Side-chain substitutions in a minibinder against a TPM domain-containing protein

The target, a TPM domain-containing protein from Roseibacillus persicicus, has this sequence: MKKAKEERKKVYAAKRFARGAMMCPSCLYTLDESVEACPKCKFSGQIAVQKFPFPAPPLGPVLDPNNYLSEEEKSAVTKKVLKLQKRFPQVRFYNCVVPLGEEVNLREFGFWLFNASQVKEGDSAKSFGILLLVDPKERMISVTVGYGMEVVVTDSEWTRICQDSRDLFYRQKYGQGIETFLNRTFDVLSERALAMQKEVKR

The starting design is a 72-residue minibinder: MTKEELRKKTKEEVWKEVFKEFEKAGLDPNYPSAQYEFDIDPDDDKEGVVVPSISKKTREELRSRILKLLFR

The predicted pose of the binder on its target:
Amino acid sequence: MKKAKEERKKVYAAKRFARGAMMCPSCLYTLDESVEACPKCKFSGQIAVQKFPFPAPPLGPVLDPNNYLSEEEKSAVTKKVLKLQKRFPQVRFYNCVVPLGEEVNLREFGFWLFNASQVKEGDSAKSFGILLLVDPKERMISVTVGYGMEVVVTDSEWTRICQDSRDLFYRQKYGQGIETFLNRTFDVLSERALAMQKEVKR
Amino acid sequence: MTKEELRKKTKEEVWKEVFKEFEKAGLDPNYPSAQYEFDIDPDDDKEGVVVPSISKKTREELRSRILKLLFR
Repeated sequence: MKKAKEERKKVYAAKRFARGAMMCPSCLYTLDESVEACPKCKFSGQIAVQKFPFPAPPLGPVLDPNNYLSEEEKSAVTKKVLKLQKRFPQVRFYNCVVPLGEEVNLREFGFWLFNASQVKEGDSAKSFGILLLVDPKERMISVTVGYGMEVVVTDSEWTRICQDSRDLFYRQKYGQGIETFLNRTFDVLSERALAMQKEVKR
Repeated sequence: MTKEELRKKTKEEVWKEVFKEFEKAGLDPNYPSAQYEFDIDPDDDKEGVVVPSISKKTREELRSRILKLLFR
């Protein structure tokens, strides 16, 4: 009983900022491998939990607590997510519209939400997880991805996907913006799948 | 296990295999930090903020195996 609870907390504390160079999501400081917390600003998974001292909502196709999406839009996004996941069964799309305000660091919130939330399929599904956050108050978007997606889709491809969708978010067409994001991500994944298929046949 | 049974592996089984690949590489797959942050103003030509979570070298080392698992 106590052992299982301690093991769950240990999971949050395990090898946070993994092997190889990476950046702190809070302060952008370049990290050496195997650190448990940012040496500059002390950010860690434990600090994120302290900054967001409430239960993380479960992730699913749509999280829109302030109803920036109509019910029709929520349904359309959900249907598109399920359709795309049928084509790529390992990929999970999580879409979230939340007005966070300037006091909340969007990168810290995305890090916390993605890591702290429970997902239906369990934590291993997050390796190919894609969390789109839309902050209509600060007029920002972010994408937080699992290691699998980071390996498969390049930084410049994510940049282009976001650029292709941001005009719709600016015009407050949140459902269409999310669907465009999903379509462009699907295009990249489809190109990658086709390229992999051609390599095998050679 | 037969070749047919292996071909019918659930997505959950594939996810567990991917988890193990990241553990072997010394990564904690529960802690993604790759993030891409943008202002939504279309007149803003800022490239955005990129926060990688694994090095380019490690991504290249894992790419072939991860692609096979993703698109099997």

The site centres on a target strand, Arg139 to Val145, which pairs with the binder's first strand. The binder's two helices lie against target Phe128, Val151 and their neighbours, and its second strand runs past target Met23 and Pro25. All structures and outcomes here are computed, and none is confirmed by experiment. Each candidate is made from, and compared with, the best design so far, called the parent.

The predicted effect of N30H/E37D is to leave binding about as it is. Binder loop residue 30 only grazes the target in either form. On the first strand, Asp37 is shorter than glutamate and no longer reaches target Leu106 and Met140, but it keeps the salt bridge to Arg107 and adds a hydrogen bond to Ser142. The trade appears even, and the parent stays.

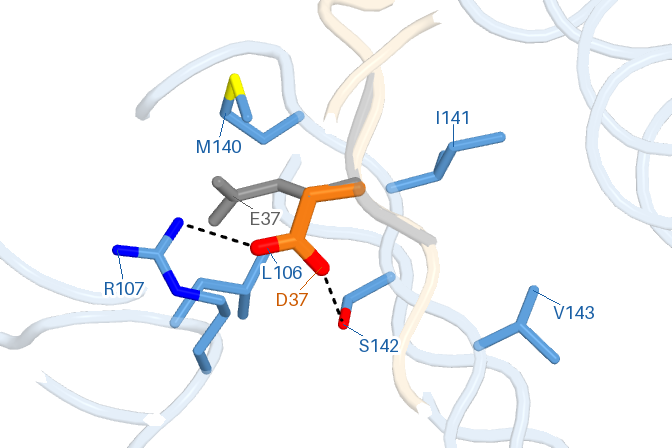
E37D near target Arg107, Met140 and Ser142, with the old side chain gray, the new one orange and target residues blue. In every panel, a dashed line is a polar contact in that particular model; only those that persist from model to model count as bonds in the text.

The V49K variant is predicted to bind about as well as the parent, which is retained. On the binder's second strand, lysine touches target Leu28 as valine did. Its positive charge comes near target Arg107, apparently at little cost.

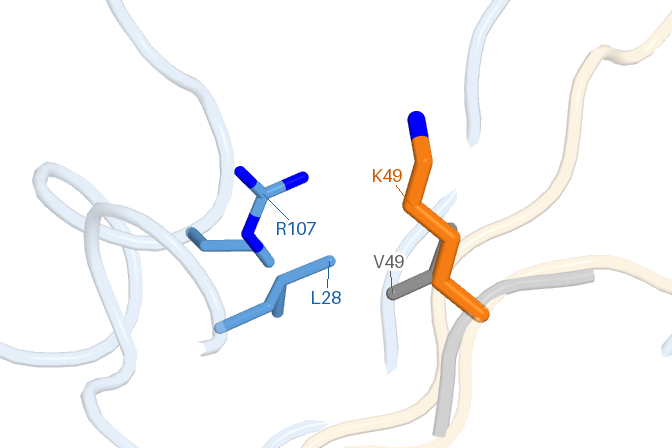
V49K with target Leu28 and Arg107.

With S53E/E61V, the modelled complex seems more loosely bound, and the pair is dropped. Binder loop residue Ser53 hydrogen-bonds to target Glu150 through both backbone and side chain. Glutamate gains a salt bridge to target Arg16 and a backbone bond to Ala21, but forfeits the side-chain bond and puts an acid beside an acid. That is the likelier cause, since position 61, in the second helix, has no lasting target contact.

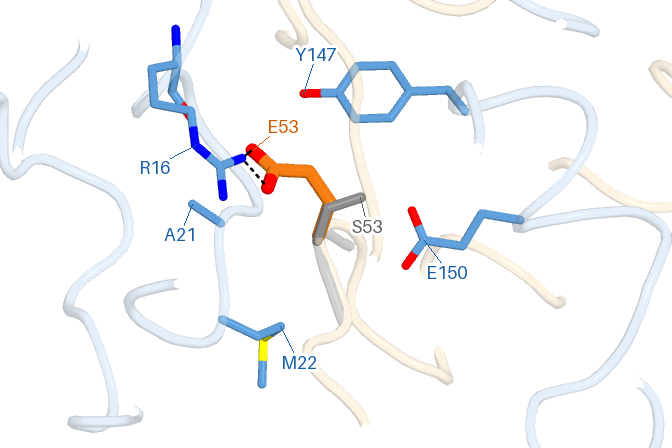
S53E with target Arg16, Ala21 and Glu150.

With K11Q/F38I in place, the binder is predicted to outperform the parent. In the first helix, Gln11 removes a positive charge near target Arg92 and hydrogen-bonds to the backbone of Pro89. On the first strand, Ile38 keeps phenylalanine's contacts with target Ile141 and Cys162 while exchanging Thr159 for Gln163 and Arg166. Reduced repulsion and a strand-favoring branched side chain may both help. This candidate becomes the parent.

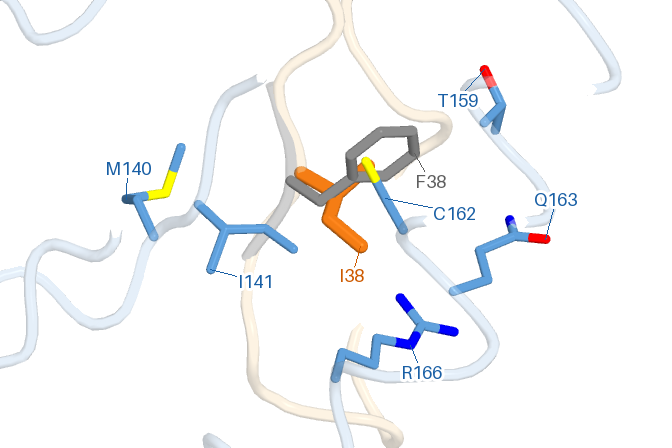
F38I with target Ile141, Thr159, Cys162, Gln163 and Arg166.

For D39P/I40M, computed binding is stronger than that of the parent. At the end of the binder's first strand, Pro39 still rests against target Met140 and adds a backbone hydrogen bond to Arg166. Met40 gives up isoleucine's contact with Arg166 but keeps the backbone bond to target Arg139 and the contacts with Ile141, Phe169 and Tyr170. Proline may steady the chain while flexible methionine fits the hydrophobic patch, though their effects cannot be separated. Both are carried forward.

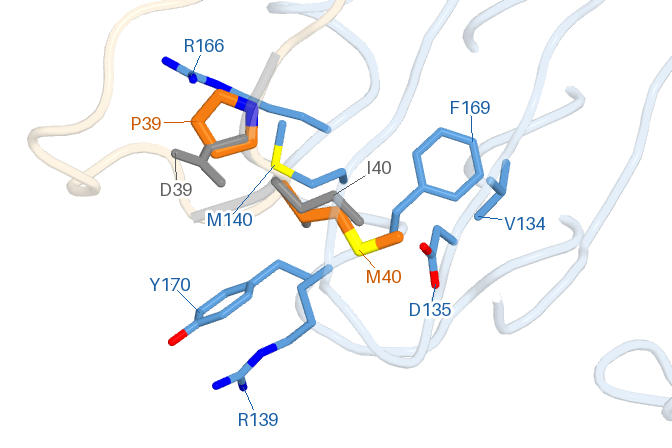
D39P and I40M with target Arg139, Met140, Arg166, Phe169 and Tyr170.

What V51P does to predicted binding is weaken it greatly, so the parent stands. Binder Val51, on the second strand, touches target Met23 and Pro25, whereas proline touches only Met23. Proline lacks an amide hydrogen and restricts the backbone, so it probably distorts this strand. The effect spreads, with binder Phe22 losing target Val151.

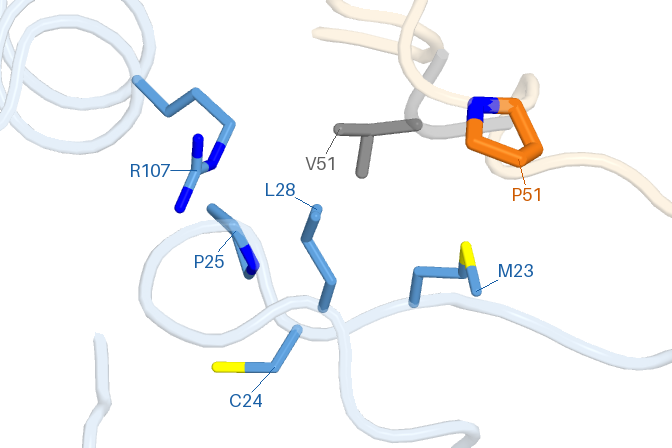
V51P with target Met23 and Pro25.

The F19Y variant probably binds about equally well in the model, and it is not adopted. Either ring, projecting from the binder's first helix, lies against target Ser124. The added hydroxyl finds no target partner.

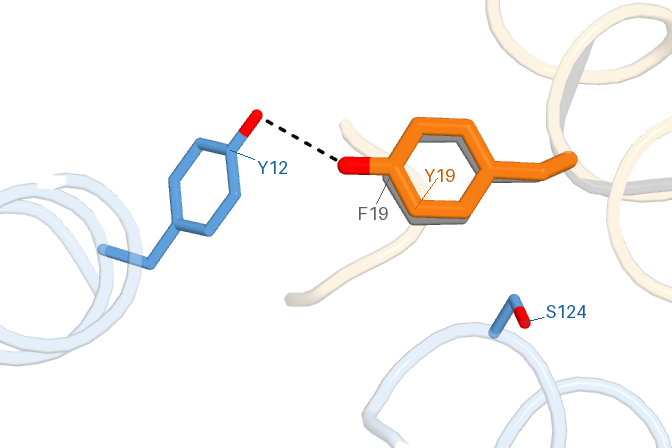
F19Y with target Tyr12 and Ser124.

With W15Y, the modelled complex seems more tightly bound, and this becomes the parent. In the binder's first helix, tyrosine preserves tryptophan's hydrogen bond to the backbone of target Gln90 and its contacts with Glu121, Ser124 and Ala125. It leaves target Arg92 and meets Phe128, while binder Ser53 gains a backbone bond to target Ala21. The gain belongs to this one substitution, perhaps because the smaller ring seats better while still donating a hydrogen bond.

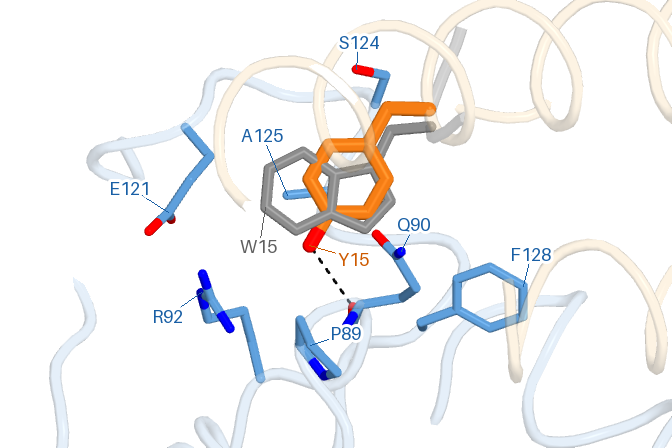
W15Y with target Gln90, Arg92, Ser124 and Phe128.

With E37D/S53K, the binder is expected to underperform the parent, which stays. Binder Asp37 makes the same trade as before. Lys53 reaches target Phe17, Ala18 and Met22, but loses serine's backbone bond to Ala21 and side-chain bond to Glu150. Because E37D was tolerated in an earlier pair, lysine is the likelier liability, even though its charge might seem suited to Glu150.

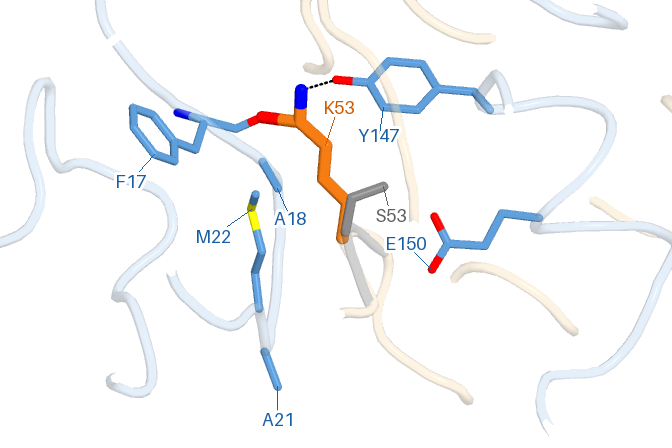
S53K with target Phe17, Ala21, Met22 and Glu150.

For P52S/F71P, predicted binding is far weaker than the parent's, and both are discarded. In the binder loop, Ser52 replaces proline's contacts with target Met22 and Met23 with a backbone bond to Met23. In the second helix, Phe71 had nestled among target Phe88, Arg192, Ala193 and Met196, while proline touches only Gln90. Losing an aromatic anchor and disturbing the helix end could explain much of the drop, though neither change is tested alone.

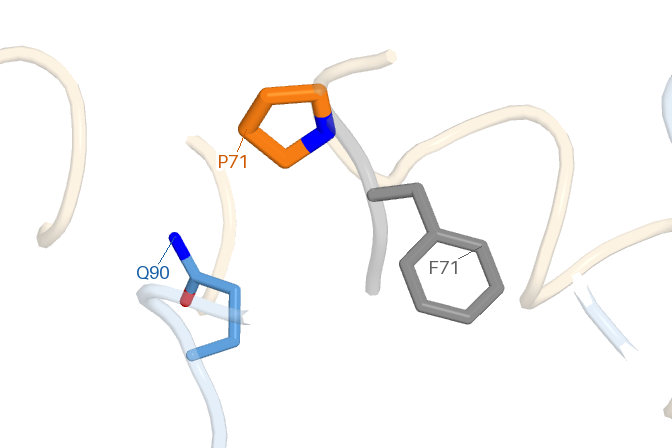
F71P with target Gln90, the old binder laid onto the new pose.

The computed effect of A34G is to leave binding much as it is, and the parent is kept. Just before the binder's first strand, glycine retains the backbone pairing with target Val145. A backbone hydrogen bond to target Glu150 replaces alanine's nonpolar contact there, and binder Arg59 gains a salt bridge to the same glutamate. The methyl group appears dispensable.

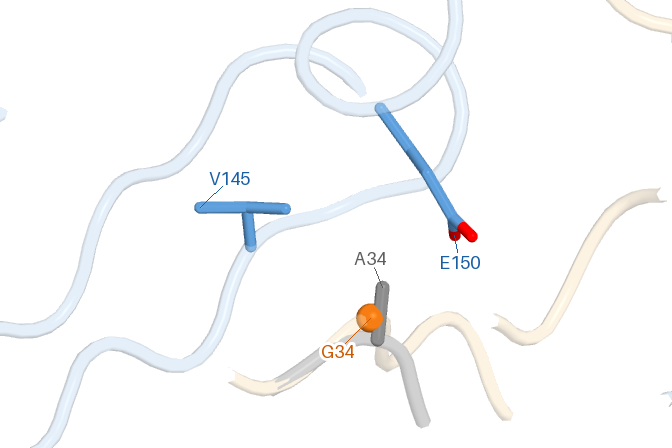
A34G with target Val145 and Glu150.

The Y36W/S53K variant is predicted to bind less well and is set aside. On the binder's first strand, Trp36 still touches target Trp158 and adds Val145, but hydrogen-bonds to the backbone of Asp155, where tyrosine bonded to its side chain. Binder Lys53 keeps the bond to target Ala21 this time, yet again lacks the side-chain bond to Glu150. Either lost bond to an acid could matter.

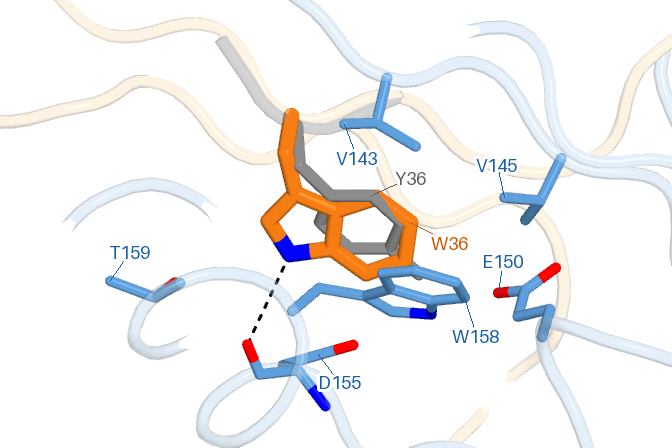
Y36W with target Val145, Asp155 and Trp158.

With Q11N/I66R, the modelled complex seems much more loosely bound, so the parent remains. Binder Asn11 keeps the bond to target Pro89 and adds one to Gln90. In the second helix, Ile66 had lain against target Phe128, Gly148, Val151 and Val152, but arginine holds no lasting contact, and binder Phe22 also leaves Gly148 and Val151. A charged side chain probably cannot serve this hydrophobic patch.

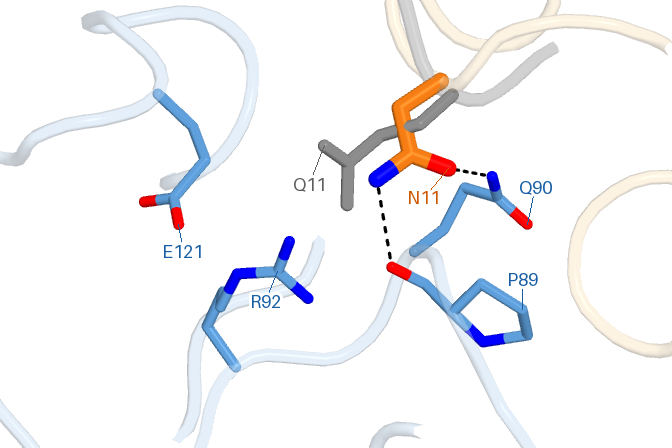
Q11N with target Pro89 and Gln90.

With Q11L/I54P, the binder is predicted to fall far short of the parent, and neither is kept. Binder Leu11 touches target Pro89 and Gln90 without hydrogen bonding. In the binder loop, Pro54 still meets target Tyr147 but loses isoleucine's contact and backbone bond with Glu150. Proline has no amide hydrogen to offer that carboxylate, a plausible cause, although leucine may contribute.

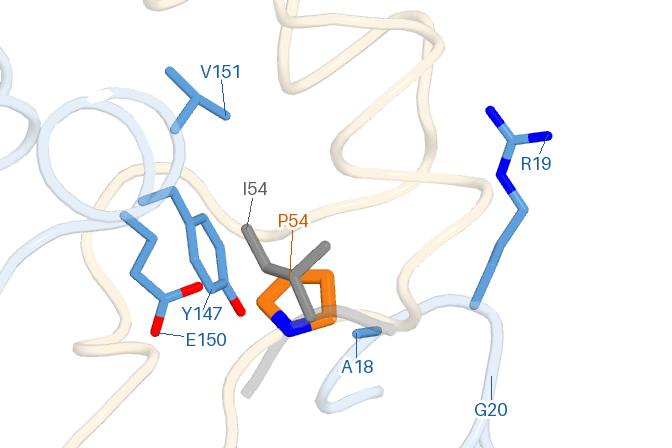
I54P with target Tyr147 and Glu150.

For L67K/R72K, computed binding is weaker than that of the parent, which is retained. In the binder's second helix, Lys67 keeps leucine's contact with target Val152 but loses Arg192, whose like charge may repel it. At the binder's C terminus, Lys72 loses the backbone hydrogen bond to target Gln90 and only brushes that residue. Either change could be responsible.

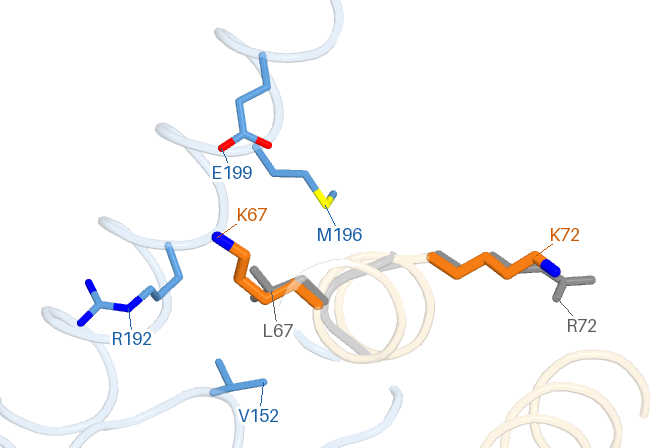
L67K and R72K with target Val152, Arg192 and Met196.

What S33K/K68L does to predicted binding is weaken it, and the pair is dropped. In the binder loop, Lys33 trades serine's contact with target Phe111 for Phe114, Thr144 to Gly146, and a hydrogen bond to Asn115. Position 68, in the second helix, scarcely reaches the target either way. The new contacts do not explain the decline, though lysine may crowd its neighbours: binder Tyr31 loses target Asn115, and binder Pro32 loses Phe114.

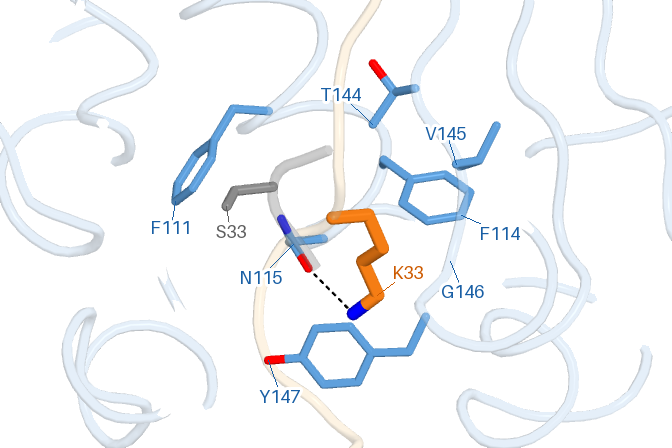
S33K with target Phe111, Phe114 and Asn115.

The P52Y/S53K variant probably binds less well in the model, leaving the parent in place. Binder Tyr52 abandons target Met22 and Met23 for Glu150 and Asp155, hydrogen-bonding to Asp155 while binder Tyr36 loses its own bond there. Lys53 again lacks serine's bond to target Ala21 and side-chain bond to Glu150. The loop appears to rearrange at the expense of established interactions.

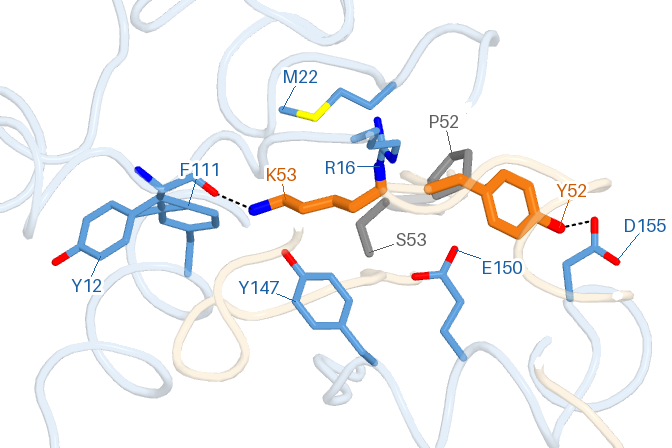
P52Y and S53K with target Met22, Glu150 and Asp155.

With Q11M/P52I, the modelled complex seems more loosely bound, and neither is adopted. Binder Met11 touches target Gln90 but loses the hydrogen bond to Pro89. Binder Ile52 keeps target Met22 and Met23 and adds a backbone bond to Met23, so its contacts suggest no penalty. The cost may lie in the lost bond at position 11 or the lost rigidity of proline.

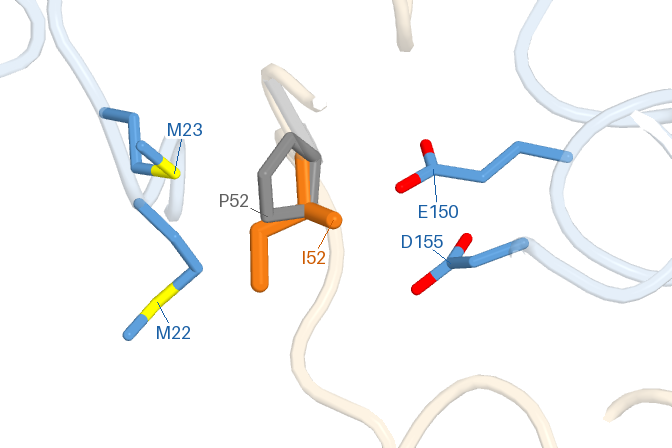
P52I with target Met22 and Met23.

The best design carries K11Q, W15Y, F38I, D39P and I40M. It is predicted to bind far better than the starting design, with a confidently modelled interface, and its sequence is: MTKEELRKKTQEEVYKEVFKEFEKAGLDPNYPSAQYEIPMDPDDDKEGVVVPSISKKTREELRSRILKLLFR

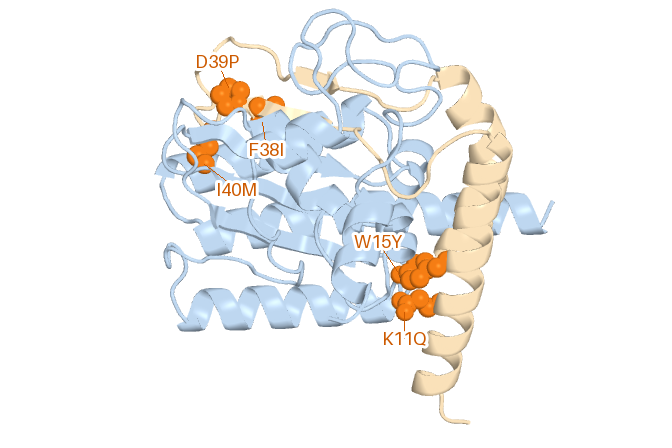
The final complex, with the target pale blue, the binder pale orange and side chains that differ from the start as orange spheres.

The predictions favor a binder that pairs its backbone with target Arg139 to Val145. Along that stretch, the binder is well served by Tyr36 bonding to target Asp155, an acid at 37 facing Arg107, and Ile38, Pro39 and Met40 near Met140, Ile141 and Tyr170. Its first helix suits a neutral hydrogen-bond donor at 11 and tyrosine at 15, directed at the backbone of target Pro89 and Gln90. Hydrophobic binder residues Phe22, Ile66, Leu67 and Phe71 cover the target surface from Phe128 and Val151 to Ala193. Target Glu150 appears to want a small hydroxyl side chain at binder position 53 and a free backbone amide at 54.

The predictions disfavor proline at binder position 51 and, on the evidence of paired substitutions, proline at 54 or 71, long charged side chains at 33, 53, 66 or 67, and replacement of Pro52. The changes tried at 19, 30, 34, 37 and 49 make little predicted difference.